The target was an arthropod form of uridine diphosphate glucose pyrophosphatase NUDT14, a member of the Nudix hydrolase family. Its binding site lay along a largely acidic helix and the neighboring loops.

Target sequence: MEKIKSVKIVECDESLYLRPVRMVYEQDGNEKFWDLMRVHDSVAIVVYNTTRQKLIFVKQFRPAVYYAEVKNEDCEGDIDVKKYPPSTGLTIELCAGIVDKDQSLVETARDEVFEECGYSVPLSMFHKVTSYRSGVGVAGSLQTLYYVEVTDSMKVSDGGGNSHEGEYIEVIEMDLQEACSLIYDETAPRPPSLLVALMWFFQNKVSGKLFQKL

The starting design was a helical minibinder of 70 residues: MSPGWVPKALKNQSPESVLDLITHFAVRRLRRVERRLARTGDVEEARRNAREAVDDYVRDLRDLAEELAQ

Modelled complex:
Amino acid sequence: MEKIKSVKIVECDESLYLRPVRMVYEQDGNEKFWDLMRVHDSVAIVVYNTTRQKLIFVKQFRPAVYYAEVKNEDCEGDIDVKKYPPSTGLTIELCAGIVDKDQSLVETARDEVFEECGYSVPLSMFHKVTSYRSGVGVAGSLQTLYYVEVTDSMKVSDGGGNSHEGEYIEVIEMDLQEACSLIYDETAPRPPSLLVALMWFFQNKVSGKLFQKL
Amino acid sequence: MSPGWVPKALKNQSPESVLDLITHFAVRRLRRVERRLARTGDVEEARRNAREAVDDYVRDLRDLAEELAQ
Repeated sequence: MEKIKSVKIVECDESLYLRPVRMVYEQDGNEKFWDLMRVHDSVAIVVYNTTRQKLIFVKQFRPAVYYAEVKNEDCEGDIDVKKYPPSTGLTIELCAGIVDKDQSLVETARDEVFEECGYSVPLSMFHKVTSYRSGVGVAGSLQTLYYVEVTDSMKVSDGGGNSHEGEYIEVIEMDLQEACSLIYDETAPRPPSLLVALMWFFQNKVSGKLFQKL
Repeated sequence: MSPGWVPKALKNQSPESVLDLITHFAVRRLRRVERRLARTGDVEEARRNAREAVDDYVRDLRDLAEELAQ
């Protein structure tokens, strides 16, 4: 379990990372506006270990998920971590990362699998599955989903992300029964990208055999 | 970068490919140091992180050379 302590909410007068802007436009003869946040595009990768028949996910603390669970009357200043255990911010996610403008999408996917999951995998093994918009109310960024099969022989490290940038990622493995159960397990915080990926994986890599009998 | 990855990678990849990865990840780390410095202005942090990136790069190159000598 990650050791999250001393949570404090403070005013953010000038963010190094978030820059809201306002779009003003005309629709049906009316002036409208919508507040937006520019967010980087990203990749996400379905990583399937064929040696042990395990899907590879990551678990990490997401401050935004934690904060969403804190009631309005308790969200100023110090957060009582006994009342709001940091474990409520632990998510199960695909291996993922933001896209660097100096790299292709598939190179970004290869790098994230290496850094987060510890597998060294040639670019030619990555297959694009689809892309979709994320956070369409505010950000609208594009996420591209890849699929890669890995073997135990490709594992070169324990993964865990880039600690130089404060990434603390736990690599988790699930057999196919556990992963299938995760699709509908609402007690486990998980983003929609995980659900899309699992439904795609079971339909296209597993259930194709089963549904061919119907 | 995690120590010891180079010998493991060589089990499945050519020396040329592993050398390319060593260089690629070193450059990637230094670019991240530069971007963080631009955001934070924290020169001492950037100096430490750049040193660590260089030390890991040298270690990884040494590991490759030792494996090729065997």

All structures and binding effects described here were inferred by computation, and none was observed in an experiment.

In the starting model, binder Met1, Trp5 and Phe25 rested against target Phe114. Arginines on the binder's second helix faced target Asp100, Asp111, Glu112, Glu115 and Glu165. This design served as the current lead at the outset, and every replacement below was made in the binder.

## Design 1: H24A+R29V+R32H

H24A+R29V+R32H was predicted to be severely damaging, and no reliable binding arrangement emerged. Binder His24 had hydrogen-bonded to target Asp111, Arg29 to target His164, and Arg32 had formed salt bridges with target Glu115 and Glu165. Removing this much polar chemistry probably left the acidic surface poorly matched, though no single replacement could be blamed.

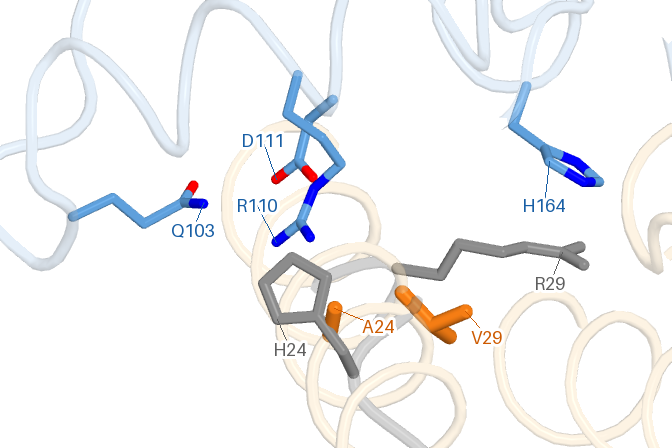
H24A and R29V, overlaid on the earlier design's pose near target Gln103, Arg110, Asp111 and His164, with old side chains gray, new ones orange and target residues blue. Here and below, any dashes link polar atoms that lie close in one sampled model; the text follows the consensus of the predictions, so the two can differ.

## Design 2: K8R

K8R was predicted to be tolerated, leaving the current lead in place. In the first helix, arginine lay against target Val156 just as lysine had, suggesting that either long, flexible side chain could serve.

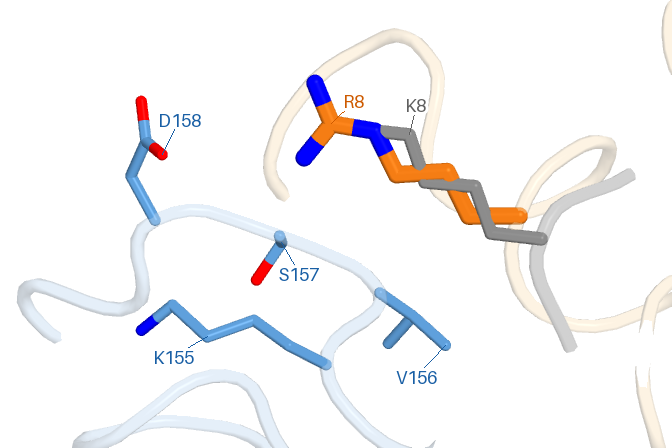
K8R beside target Lys155, Val156, Ser157 and Asp158.

## Design 3: S17E

S17E was predicted to stabilize the complex and became the current lead. Neither serine nor glutamate at this second-helix position touched the target consistently. Elsewhere, binder His24 took over from Arg28 in bonding to target Gln103, Arg28 gained a salt bridge to target Asp100, and binder Phe25 lost contact with target Glu115. These shifts offered no clear explanation for the gain.

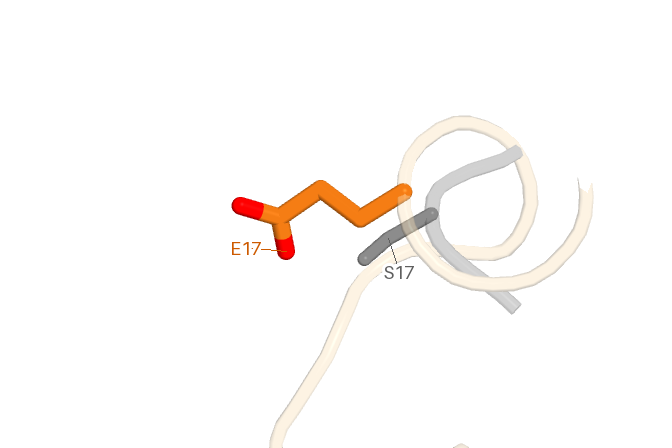
S17E, with no target residue near enough to show.

## Design 4: K8W+Q13Y

With K8W+Q13Y, the complex was predicted to be strongly destabilized, and the binder could not be placed with certainty. Binder Lys8 had touched target Val156, and the loop residue Gln13 had hydrogen-bonded to target Ser120. Rigid aromatic rings may have fitted poorly where flexible chains had been.

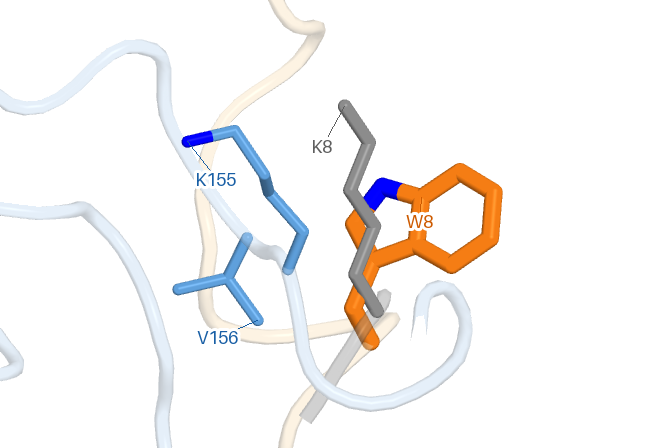
K8W near target Lys155 and Val156.

## Design 5: A9L+L21F

A9L+L21F was predicted to be damaging. Binder Leu9 pressed against target Val156, which alanine had only grazed, while position 21 moved from target Arg110 to Phe114 and Ser120. Binder Asn12 lost a hydrogen bond to target Ser153, and Arg28 its bridge to target Asp100. The added bulk may have nudged the helices out of alignment.

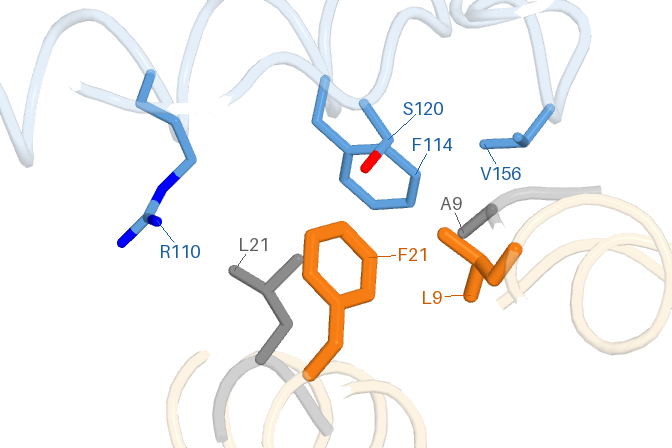
L21F and A9L among target Arg110, Phe114, Ser120 and Val156.

## Design 6: G4Q

On its own, G4Q was predicted to be highly damaging, with no dependable docking. Binder Gly4, just before the first helix, had only brushed target Val156, so lost contacts did not explain this. The loop may have needed a backbone shape that glycine adopts easily.

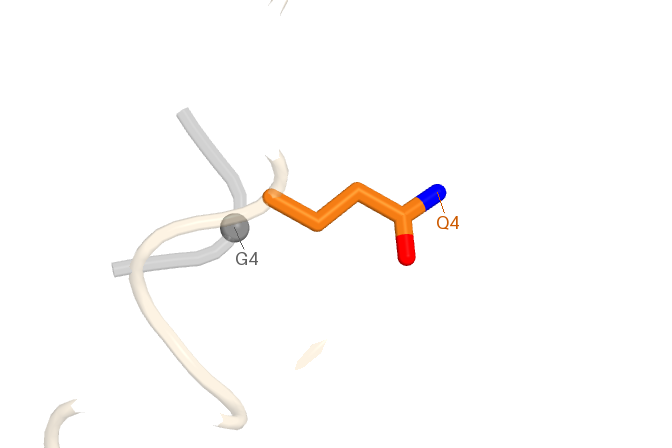
G4Q, with no target residue within drawing range.

## Design 7: R28H+R31H

R28H+R31H was predicted to destabilize the complex. Binder Arg28 had bridged to target Asp100, Asp111, Glu112 and Glu115, whereas histidine reached only Asp100 and Gln103. Position 31 also gave up its salt bridge to target Asp102. Shorter and mostly uncharged, histidine was probably a weak substitute among so many carboxylates.

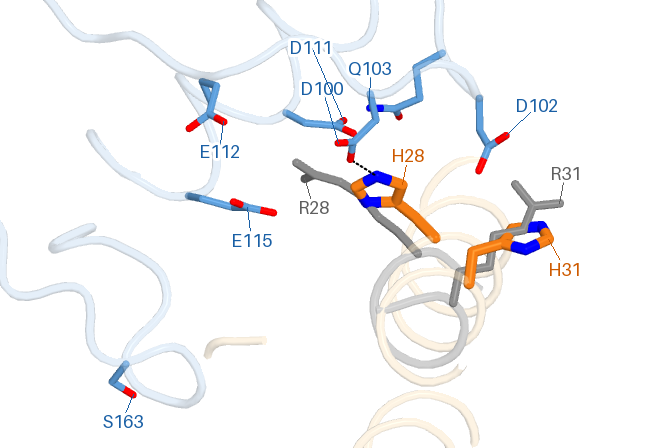
R28H and R31H facing target Asp100, Asp102, Gln103, Asp111, Glu112 and Glu115.

## Design 8: R31E

The charge reversal R31E was predicted to be tolerated, and the current lead stood. Binder Glu31 traded the salt bridge with target Asp102 for an unfavorable approach to Asp100 and Asp102, and binder Arg28 lost its bridge to target Glu112. That this cost so little suggested position 28 had mattered more in design 7.

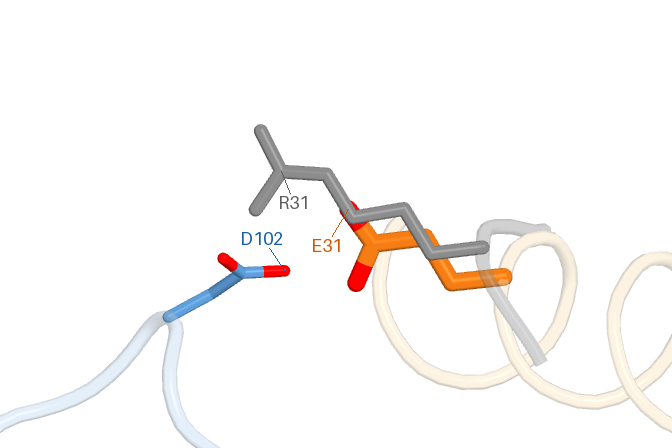
R31E next to target Asp102.

## Design 9: Q13A

Q13A was predicted to be damaging. Alanine could not keep the hydrogen bond from binder Gln13 to target Ser120. Binder Leu21 also parted from target Arg110, and Arg28 from target Asp100, so the glutamine may have helped position the neighboring helix.

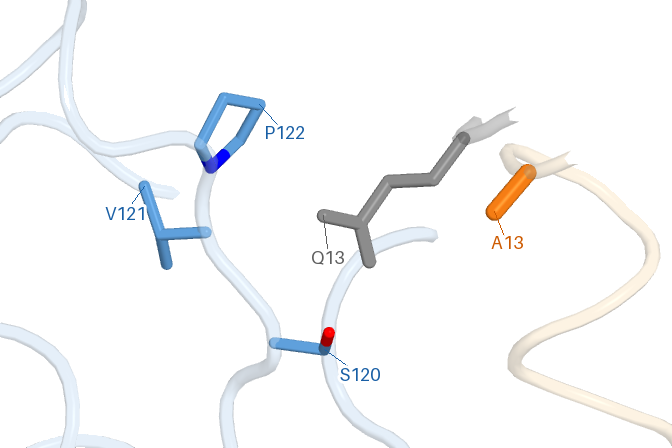
Q13A opposite target Ser120, Val121 and Pro122.

## Design 10: A9N+L21V+R28Q

For A9N+L21V+R28Q, the prediction was severe destabilization, without a credible bound structure. Binder Ala9 had skimmed target Ser120 and Val156, Leu21 had leaned on target Arg110, and Arg28 had engaged the acidic cluster. Losing that positive charge was a plausible cause, though the other replacements could have contributed.

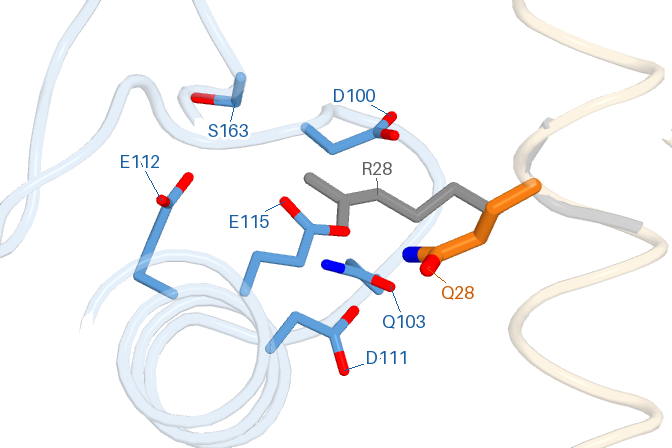
R28Q, overlaid on the earlier design's pose near target Asp100, Asp111, Glu112 and Glu115.

## Design 11: N12T+A53I

N12T+A53I was predicted to be advantageous and took over as the current lead. In the first helix, binder Thr12 stayed against target Ser153 but lacked asparagine's hydrogen bonds to it. Position 53, in the third helix, made no lasting target contact before or after. The contacts left the improvement unexplained.

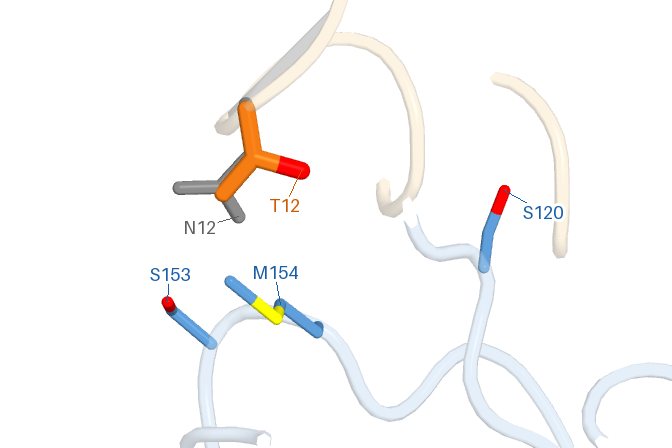
N12T near target Ser120, Ser153 and Met154.

## Design 12: S2P+E52Q

S2P+E52Q was predicted to stabilize the complex, and both replacements were carried forward. Binder Ser2 had scarcely reached target Ser157, while proline nestled against both Ser157 and Phe114. In the third helix, Gln52 dropped glutamate's hydrogen bond to target His164. Better nonpolar packing, less negative charge near an acidic surface, or both could have helped.

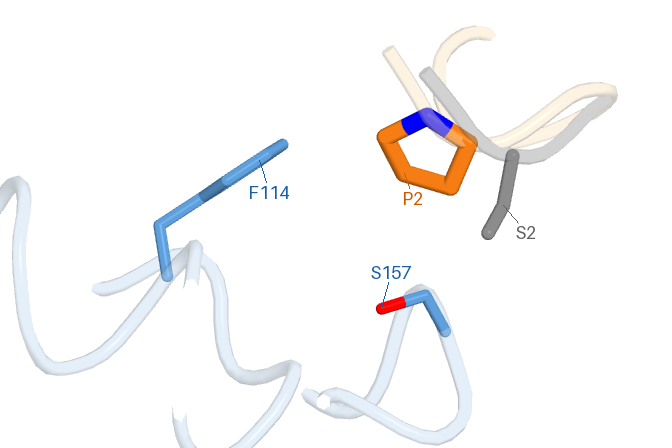
S2P beside target Phe114 and Ser157.

## Design 13: P2S+K11R

P2S+K11R was predicted to be damaging. Restoring serine at binder position 2 removed the packing against target Phe114, while binder Arg11 only grazed target Ser153 and Lys155. This supported a role for the proline without isolating it.

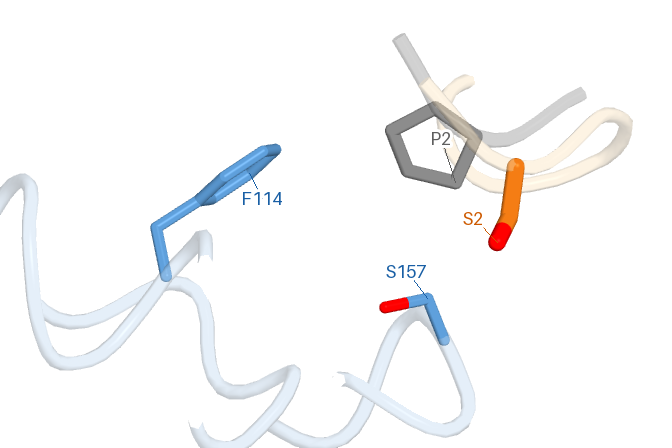
P2S near target Phe114 and Ser157.

## Design 14: M1S+H24S+V58A

M1S+H24S+V58A was predicted to be advantageous, making it the current lead. Binder Ser1 still touched target Phe114, and position 58 remained clear of the target. Binder Ser24 kept histidine's hydrogen bonds to target Arg110 and Asp111 and added one to Gln103.

Binder Gln13 and Glu17 gained packing against target Val121 and Pro122, respectively. Against this, binder Arg28 lost its bridges to target Asp111 and Glu115, and binder Asp20 approached the like-charged target Glu107. A smaller residue at 24 may have let the helix settle differently, but the credit belonged to the group.

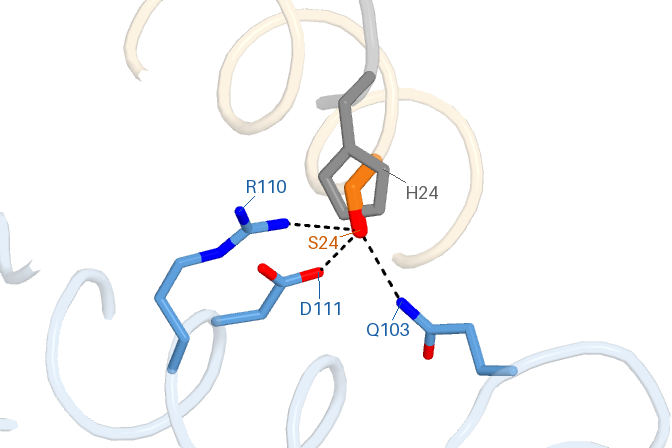
H24S among target Gln103, Arg110 and Asp111.

## Design 15: A9L+R29E+I53T

A9L+R29E+I53T was predicted to destabilize the complex sharply, and its placement became uncertain. Binder Arg29 had formed a salt bridge with target Glu165, which Ile53 also lightly touched. Glutamate at 29 would probably repel that partner, and leucine at 9 may have crowded the space by target Val156.

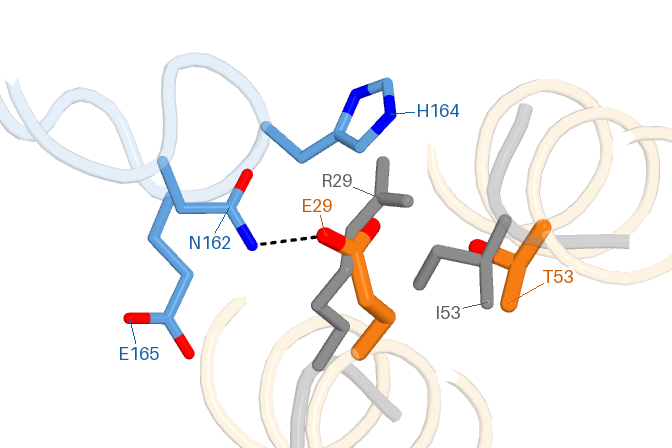
R29E and I53T near target Asn162, His164 and Glu165.

## Design 16: T12N+S24D

T12N+S24D was predicted to be very damaging and yielded no trustworthy complex. Binder Thr12 had rested on target Ser153, and Ser24 had bonded to target Gln103, Arg110 and Asp111. Earlier leads had docked with Asn12, so the likelier cause was aspartate's negative charge beside target Asp111.

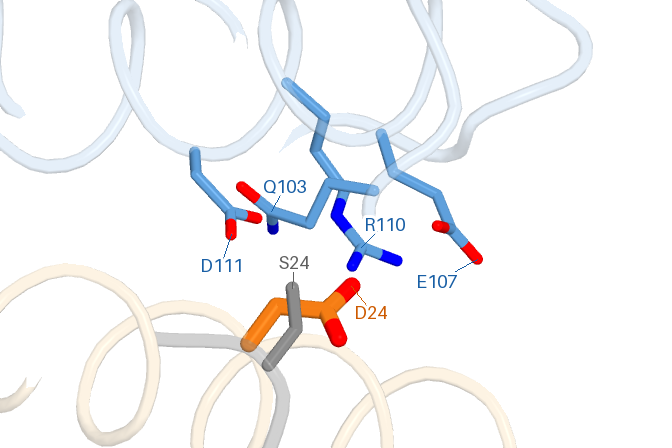
S24D, overlaid on the earlier design's pose near target Gln103, Glu107, Arg110 and Asp111.

## Design 17: A9V+R31K+R35K

Under A9V+R31K+R35K, the complex was predicted to be greatly destabilized, with no convincing fit. Binder Arg31 had bridged to target Asp102, while Arg35 had bridged to target Asp100, lain against Tyr17 and Ile98, and made a backbone hydrogen bond with Tyr17. Lysine at 35 kept the charge but lacked arginine's broad, flat tip. Branched valine at 9 may also have fitted poorly.

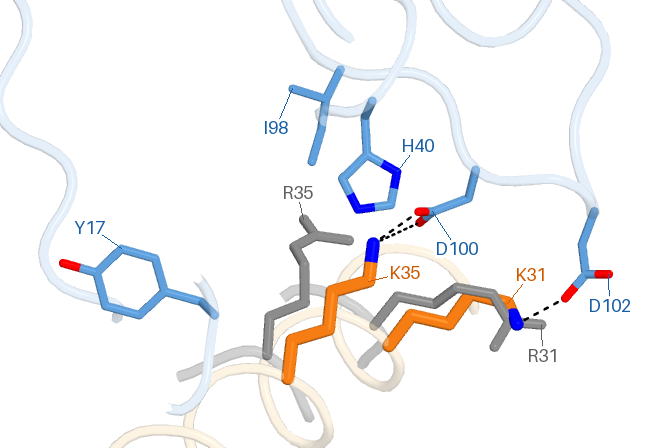
R35K and R31K near target Tyr17, Ile98, Asp100 and Asp102.

## Design 18: R31K+R39I

R31K+R39I was predicted to be tolerated and did not displace the current lead. Binder Lys31 preserved the contacts with target Asp100 and Asp102, and Ile39 lay against target Tyr17 as arginine had. This pointed to position 9 or 35 as the trouble in design 17.

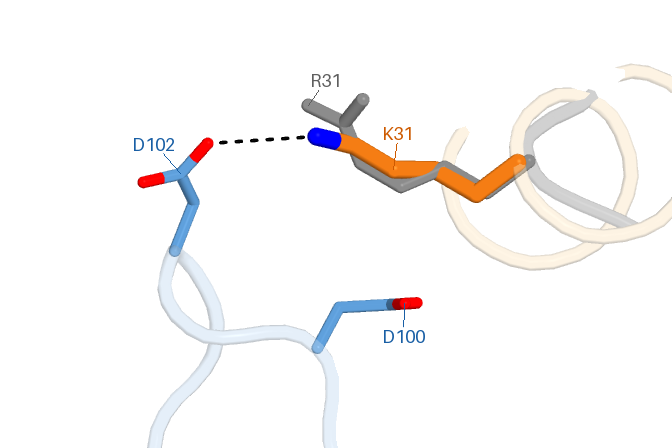
R31K beside target Asp100 and Asp102.

## The resulting binder

Design 14 was the best overall, with a confidently modelled interface and far better predicted binding than the start. It carried M1S+S2P+N12T+S17E+H24S+E52Q+A53I+V58A.

Final sequence: SPPGWVPKALKTQSPEEVLDLITSFAVRRLRRVERRLARTGDVEEARRNARQIVDDYARDLRDLAEELAQ

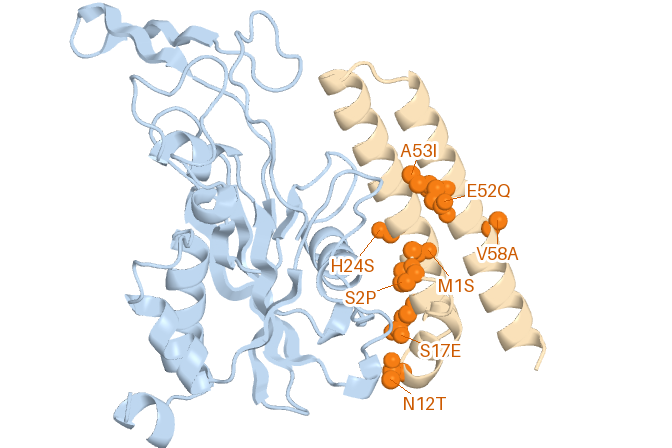
The final complex, with the target pale blue, the binder pale orange and side chains that differ from the start as orange spheres.

## What this target wants

The predictions favored a positively charged second helix. Binder Arg28 paired with target Asp100 and Glu112, Arg29 with Glu165, Arg32 with Glu115, Glu165 and Glu167, and Arg35 with Asp100. Every design replacing one of these arginines fared worse, although always with other replacements present. Positions 31 and 39 were more forgiving, as was position 8 toward arginine.

The models also favored nonpolar cover for target Phe114, supplied by binder Pro2, Trp5, Leu21 and Phe25. Polar partners completed the fit: binder Gln13 for target Ser120, and a small, neutral hydrogen-bonding residue such as Ser24 for target Gln103, Arg110 and Asp111. Glutamate was preferred to serine at binder position 17, for unclear reasons.

The clearest things to avoid were G4Q and Q13A, each predicted to be damaging alone. Combined replacements also argued against enlarging binder Ala9, placing aromatic rings at 8 and 13 together, and putting negative charge at 24 or 29.